# Design review: a minibinder for a Catenuloplanes anti-anti-sigma factor

Target, an anti-anti-sigma factor from Catenuloplanes: MEIEIRDRFDQHTIAGVADVLDGAQAIRPHRLVLDLAGCTTIDASAVDLLLATHRRVWHDGGRLILRRPSCRVHRLLALAHIADVIEVELAAEPAVAVSGRAGPDGETQ

Starting design, a 93-residue minibinder: SLKERKYASDLKKLEKLIAQVEELIGKDASISAKRKEVEKIIKEAEKLDPDTAEDARIYFADEDISASNFLFKLKALREDLKTARNDLIRANN

Predicted structure:
Amino acid sequence: MEIEIRDRFDQHTIAGVADVLDGAQAIRPHRLVLDLAGCTTIDASAVDLLLATHRRVWHDGGRLILRRPSCRVHRLLALAHIADVIEVELAAEPAVAVSGRAGPDGETQ
Amino acid sequence: SLKERKYASDLKKLEKLIAQVEELIGKDASISAKRKEVEKIIKEAEKLDPDTAEDARIYFADEDISASNFLFKLKALREDLKTARNDLIRANN
Repeated sequence: MEIEIRDRFDQHTIAGVADVLDGAQAIRPHRLVLDLAGCTTIDASAVDLLLATHRRVWHDGGRLILRRPSCRVHRLLALAHIADVIEVELAAEPAVAVSGRAGPDGETQ
Repeated sequence: SLKERKYASDLKKLEKLIAQVEELIGKDASISAKRKEVEKIIKEAEKLDPDTAEDARIYFADEDISASNFLFKLKALREDLKTARNDLIRANN
């Protein structure tokens, strides 16, 4: 399952993002991907929500993955030590794209 | 040489900016007062590393930022300035 976070991921948007993540977690995904390519900034409330989401997804047997943070957001994640506990994927490198209709991770299933 | 003097000058300026941010992190002052000092730091950082200055403008764009989030962003600016300093050192070696 993939969720895109656009613009701010901070105290002003946290309630809306939390509601979306709650809905996503309810189906117990094996992989919950947060695409941060459009995310401009994070703060301490975003960090807290990411850690809480990680714990719930892990408890249900899944993994939370953060994908394509900008350099700025990546440094904020590193400052909060997020990469120590949550997988961060900077870019998917397609080996050789077999189709432009591949799933979000660029693999044909 | 001219290159060595510019390197030493830029390094000294970066270290001064890092020290100024460290002081703000420990300072018991209002967000408003600290924000004025951050604006001065960003202007000087622009002359040394425009990317660091741009990221700092985004860090501090939120006028309604909480005290804890302001501190988080000050720490982010400190680390970005340290990275700029380390990159300068590596480029000179």

The target site combines loop residues (R8, D10 to H12, T40 to D43) with helical ones (A44, S45, V47, D48, R72, R75, L76, L79, A80). All structures and binding outcomes here are computational estimates, and none has been measured.

In the starting design, binder helix 3 sets D55, I58 and Y59 against target R72, and the following loop brings D62 and D64 to the target's R8 to H12 stretch. On binder helix 4, N69 hydrogen-bonds around target D43, F72 lies against target L76 and L79, and D80 pairs with target R75. This design is the first lead.

## 1. I58V/I65E

The predicted interaction between the target and the I58V/I65E variant is essentially unaffected. The shorter valine gives up I58's packing against target R72 and only grazes target R8, while binder loop position 65 stays at the edge of target Q11. Nearby contacts shift without net benefit, and neither edit is kept.

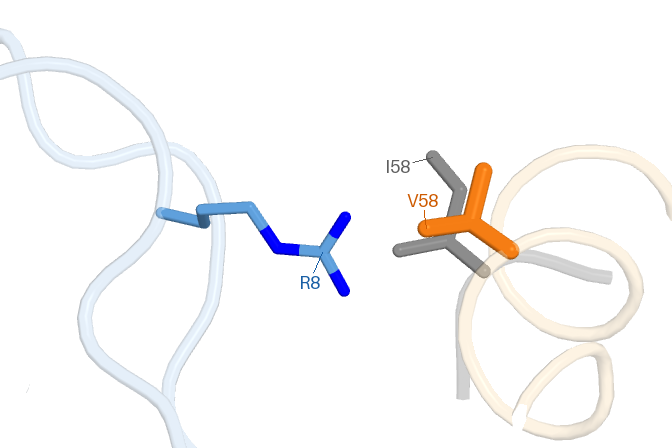
I58V near target R8, with the old binder overlaid on the new pose, the old side chain in gray, the new in orange and the target in blue. In every panel, a dashed line is a polar contact in that particular model; the description keeps to bonds found in a majority of the models.

## 2. I65M

The I65M variant is predicted to bind more strongly and becomes the current lead. Methionine, like isoleucine, only brushes target Q11, whose hydrogen bond with binder N69 passes to binder D62. These small changes do not explain the gain.

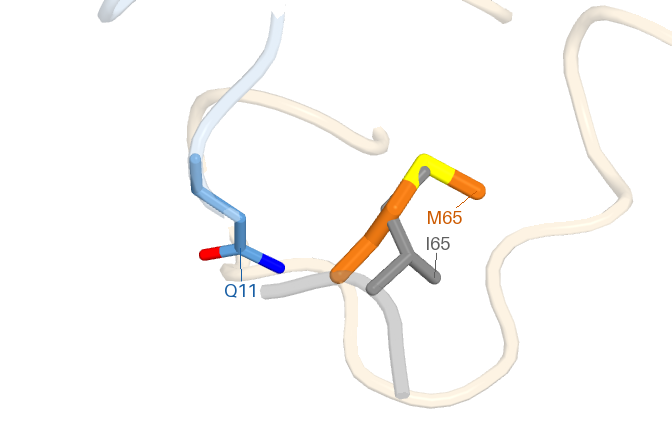
I65M beside target Q11.

## 3. F72M/K75F

Relative to the current lead, F72M/K75F sharply reduces predicted binding and is dropped. In the lead, binder F72 rests on target D43, L76, L79 and A80, and binder K75 on target L79. The variant cannot be placed reliably. Losing a flat ring from this largely nonpolar patch is a plausible cause, but the edits are not separated.

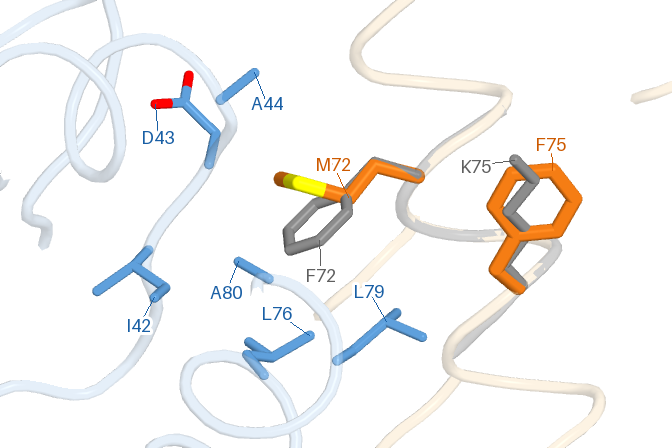
F72M/K75F overlaid on the earlier pose, near target D43, L76, L79 and A80.

## 4. Y59A/N69L

Predicted affinity for Y59A/N69L goes down steeply, and the lead stands. No dependable complex emerges. Alanine removes the ring that lay against target R72 and L76, and leucine cannot reproduce N69's hydrogen bonds to target D43 and the A44 backbone. Either loss could be responsible.

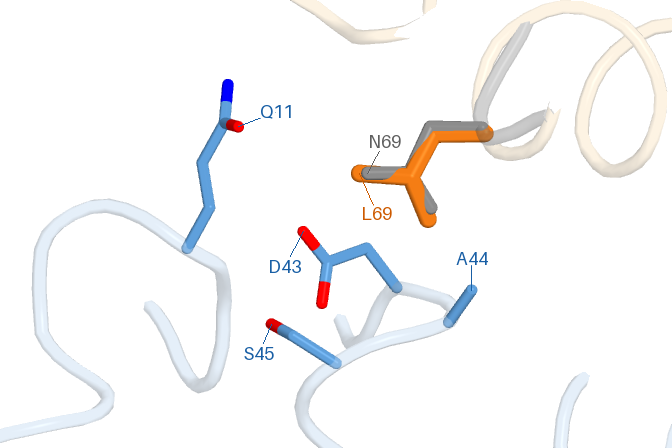
N69L overlaid on the earlier pose, among target Q11, D43, A44 and S45.

## 5. D62Q/A76L

The modelled interaction with D62Q/A76L suffers badly, leaving its position on the target uncertain, and the pair is discarded. Binder D62 forms a salt bridge with target R8 and hydrogen bonds with target Q11 and H12; glutamine removes its charge. Binder A76 lightly touches target L76 and L79, where a larger side chain may not fit.

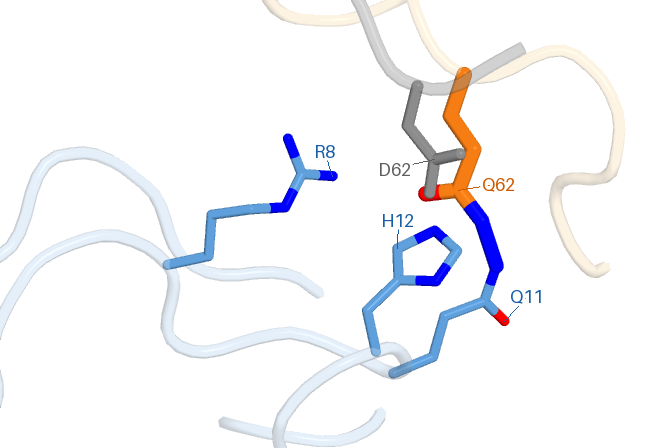
D62Q with target R8, Q11 and H12.

## 6. S66N/S68K

The S66N/S68K variant is expected to bind more strongly, and both edits join I65M in the current lead. Neither serine has a lasting target contact. K68, on binder helix 4, now lies against target A44 and forms a salt bridge with target D48, while binder loop residue N66 just reaches target Q11. The new charge pair is the likelier contributor, although neither edit is tested alone.

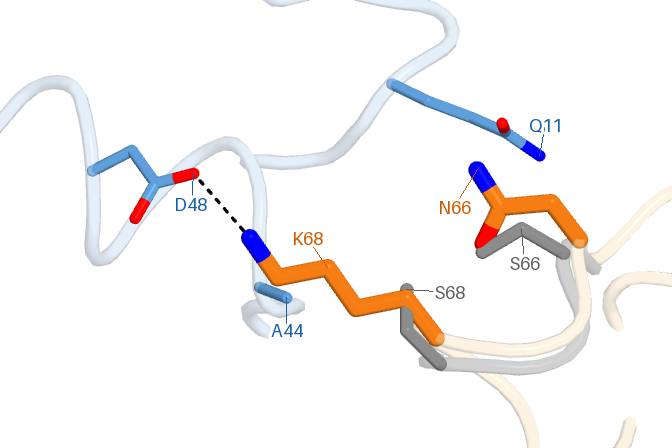
S66N/S68K with target Q11, A44 and D48.

## 7. D62T/D80Q

D62T/D80Q does essentially nothing to predicted binding and is not kept. Threonine removes a negative charge close to target D10, hydrogen-bonds to target R8 and packs against target R8 and H12. Glutamine forfeits D80's salt bridge with target R75. A gain may offset a loss, or both effects may be small.

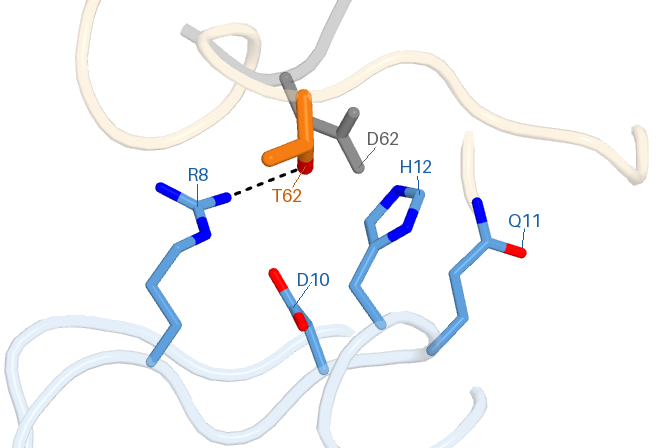
D62T among target R8, D10, Q11 and H12.

## 8. D80E

Predicted affinity for D80E goes down, so the lead retains aspartate. Glutamate preserves the salt bridge with target R75 and adds packing against it, so the contacts do not account for the decline. One possibility is that the longer, more flexible side chain costs more to hold in place.

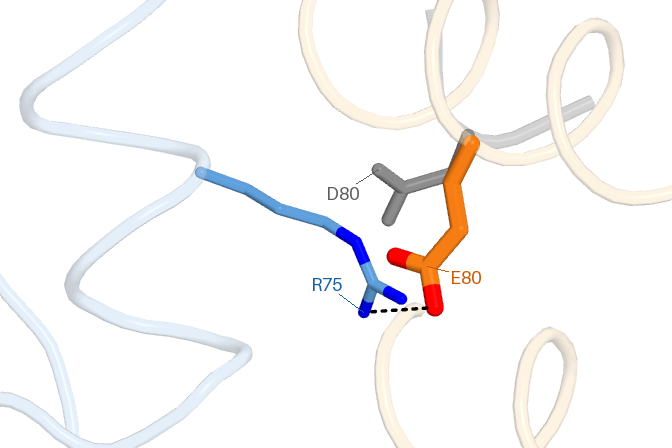
D80E beside target R75.

## 9. K75N/D80E

The computed interaction with K75N/D80E also suffers, and the lead is unchanged. Binder N75 still rests on target L79, and binder E80 again pairs with target R75, while binder F72 loses contact with target A80. Because D80E is unfavorable alone, this design says little about K75N.

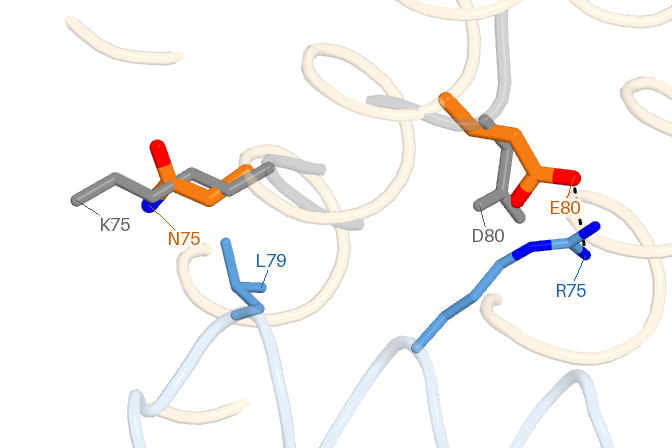
K75N/D80E with target R75 and L79.

## 10. Y59V/N69Y

The Y59V/N69Y variant is predicted to bind far less strongly and is set aside, with no reliable binding geometry. Valine probably cannot span target R72 and L76 as Y59 does, and tyrosine may be too bulky for N69's polar niche by target D43 and A44. As in design 4, the two positions change together and cannot be judged separately.

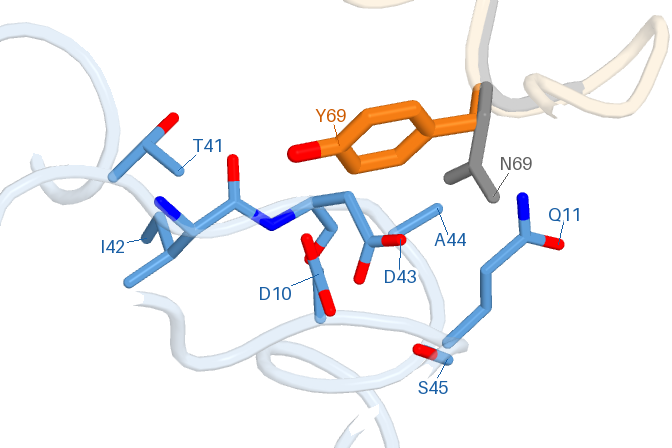
N69Y overlaid on the earlier pose, near target Q11, D43, A44 and S45.

## 11. D64G/F72Y

D64G/F72Y greatly reduces predicted binding relative to the current lead and is rejected. Its placement is unresolved. Binder D64 bonds to target Q11 through its backbone, which glycine retains, though glycine may loosen the loop. Tyrosine brings a hydroxyl toward target L76 and L79, where burying a polar group could be costly.

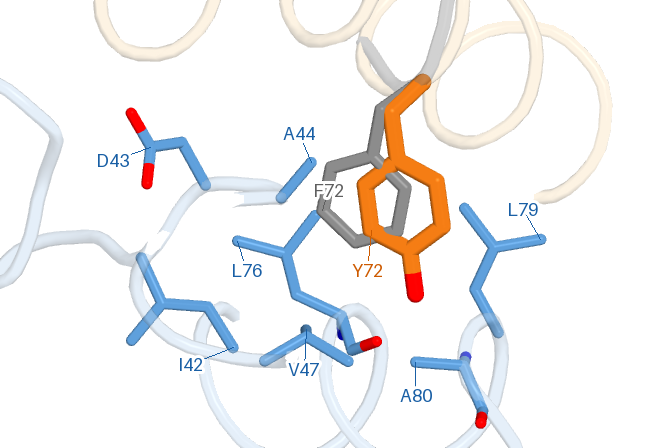
F72Y overlaid on the earlier pose, near target D43, V47, L76, L79 and A80.

## 12. A19K/K73L

Predicted affinity for A19K/K73L goes up, and the current lead takes both edits. Binder K73 hydrogen-bonds to target T41 and the I42 backbone, whereas leucine only skims target I42, D43 and L76. Elsewhere, binder I58 gains packing against target T41 and a backbone hydrogen bond to target R8. Target Q11 gains a bond with the binder's N66 backbone and loses its bond with D62.

Removing the lysine may let neighboring residues settle closer. Position 19, on binder helix 1, has no persistent target contact, so K73L is the likelier cause, though it is not isolated.

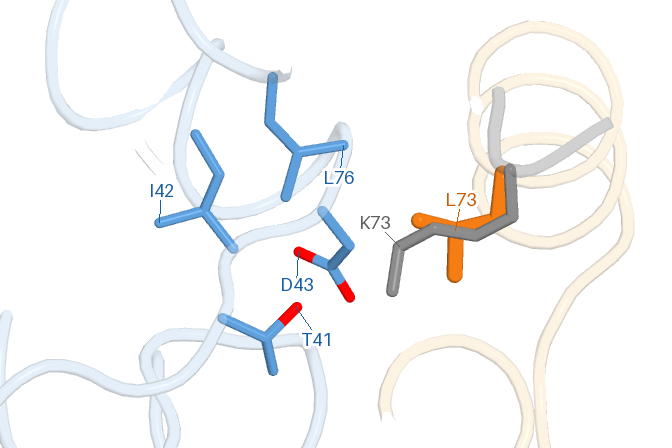
K73L with target T41, I42, D43 and L76.

## 13. D55Q/F72Y

The predicted interaction with D55Q/F72Y suffers heavily, and neither edit is kept. Binder Q55 still touches target R72 but loses the salt bridges to target R72 and R75. Binder I58 and Y59 also lose their packing against that R72. Binder Y72 keeps the ring's contacts and adds a hydrogen bond to the target L76 backbone. The lost charge is a reasonable suspect, but F72Y also appears in design 11 and may contribute.

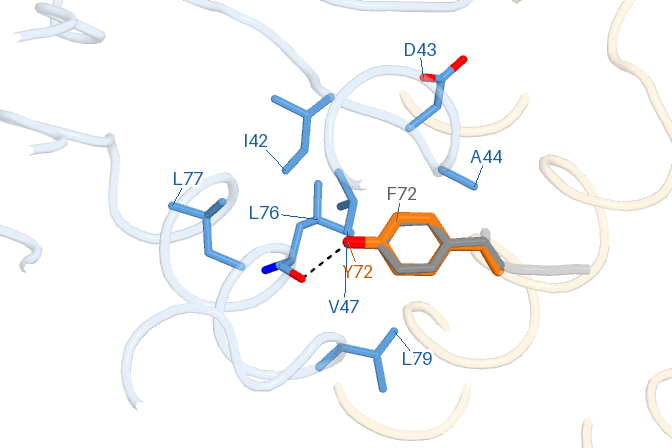
F72Y among target D43, A44, L76 and L79.

## 14. D64E

The D64E variant is expected to bind about as strongly as the current lead, which stays. The residue's backbone hydrogen bond moves from target Q11 to H12, and binder D62 regains a salt bridge with target R8. A position that interacts through its backbone plausibly tolerates a longer acid.

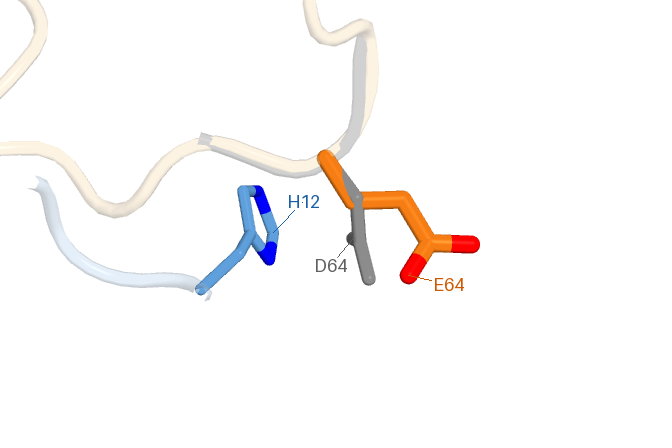
D64E beside target H12.

## 15. D62S/E79L

D62S/E79L makes essentially no difference to predicted binding and is not adopted. Serine keeps the hydrogen bond to target H12, and binder position 79 remains at the fringe of target L79. Together with design 7, this suggests that binder position 62 need not be charged, and makes A76L the stronger suspect in design 5.

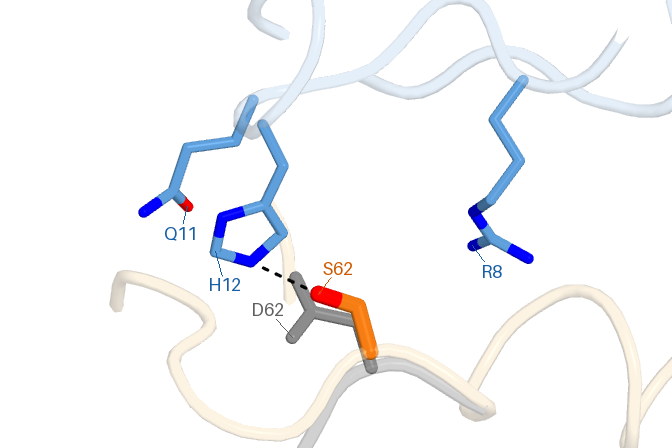
D62S with target R8, Q11 and H12.

## 16. F72R

Predicted affinity for F72R falls sharply, and the edit is discarded. The lead's phenylalanine packs against target D43, A44, L76 and L79, whereas the variant yields no trustworthy pose. This edit isolates binder position 72. A charged, flexible arginine probably suits the leucine surface poorly, even with target D43 nearby.

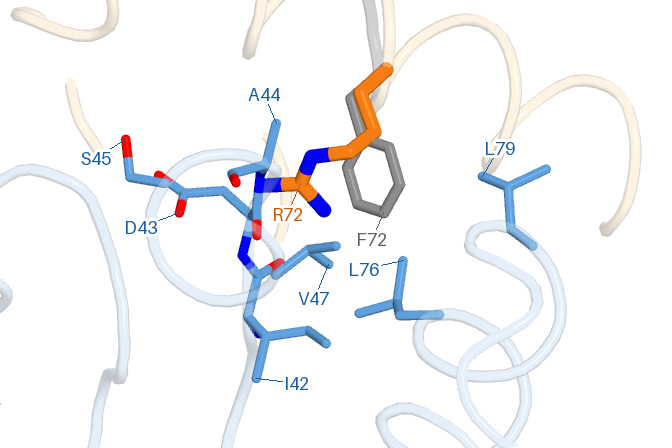
F72R overlaid on the earlier pose, near target D43, A44, L76 and L79.

## The final design and what the target wants

Design 12 is the best overall. It carries A19K/I65M/S66N/S68K/K73L, has a confidently modelled interface and is predicted to bind far better than the start.

Final sequence: SLKERKYASDLKKLEKLIKQVEELIGKDASISAKRKEVEKIIKEAEKLDPDTAEDARIYFADEDMNAKNFLFLLKALREDLKTARNDLIRANN

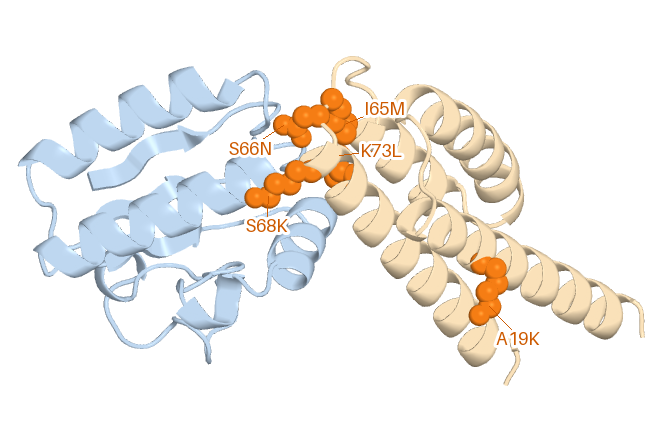
The final complex, with the target in pale blue, the binder in pale orange and side chains that differ from the start as orange spheres.

The predictions favor phenylalanine at binder position 72, against target L76 and L79. They also favor keeping the binder's aromatic Y59 and compact, hydrogen-bonding N69, although these are only tested together. Around this center they favor complementary charges: binder D55 for target R72 and R75, binder D80 for target R75, and binder K68 for target D48. The evidence for D55 and K68 comes from paired edits, and D80 can give way to glutamine alongside D62T.

At the binder's edges, the predictions prefer methionine at 65 and the designs carrying asparagine at 66 and leucine at 73. Small polar residues appear acceptable at 62, as does either acid at 64. They disfavor arginine at 72 and glutamate at 80 directly. Less certainly, they argue against methionine or tyrosine at 72, added bulk at 76 and loss of the charge at 55.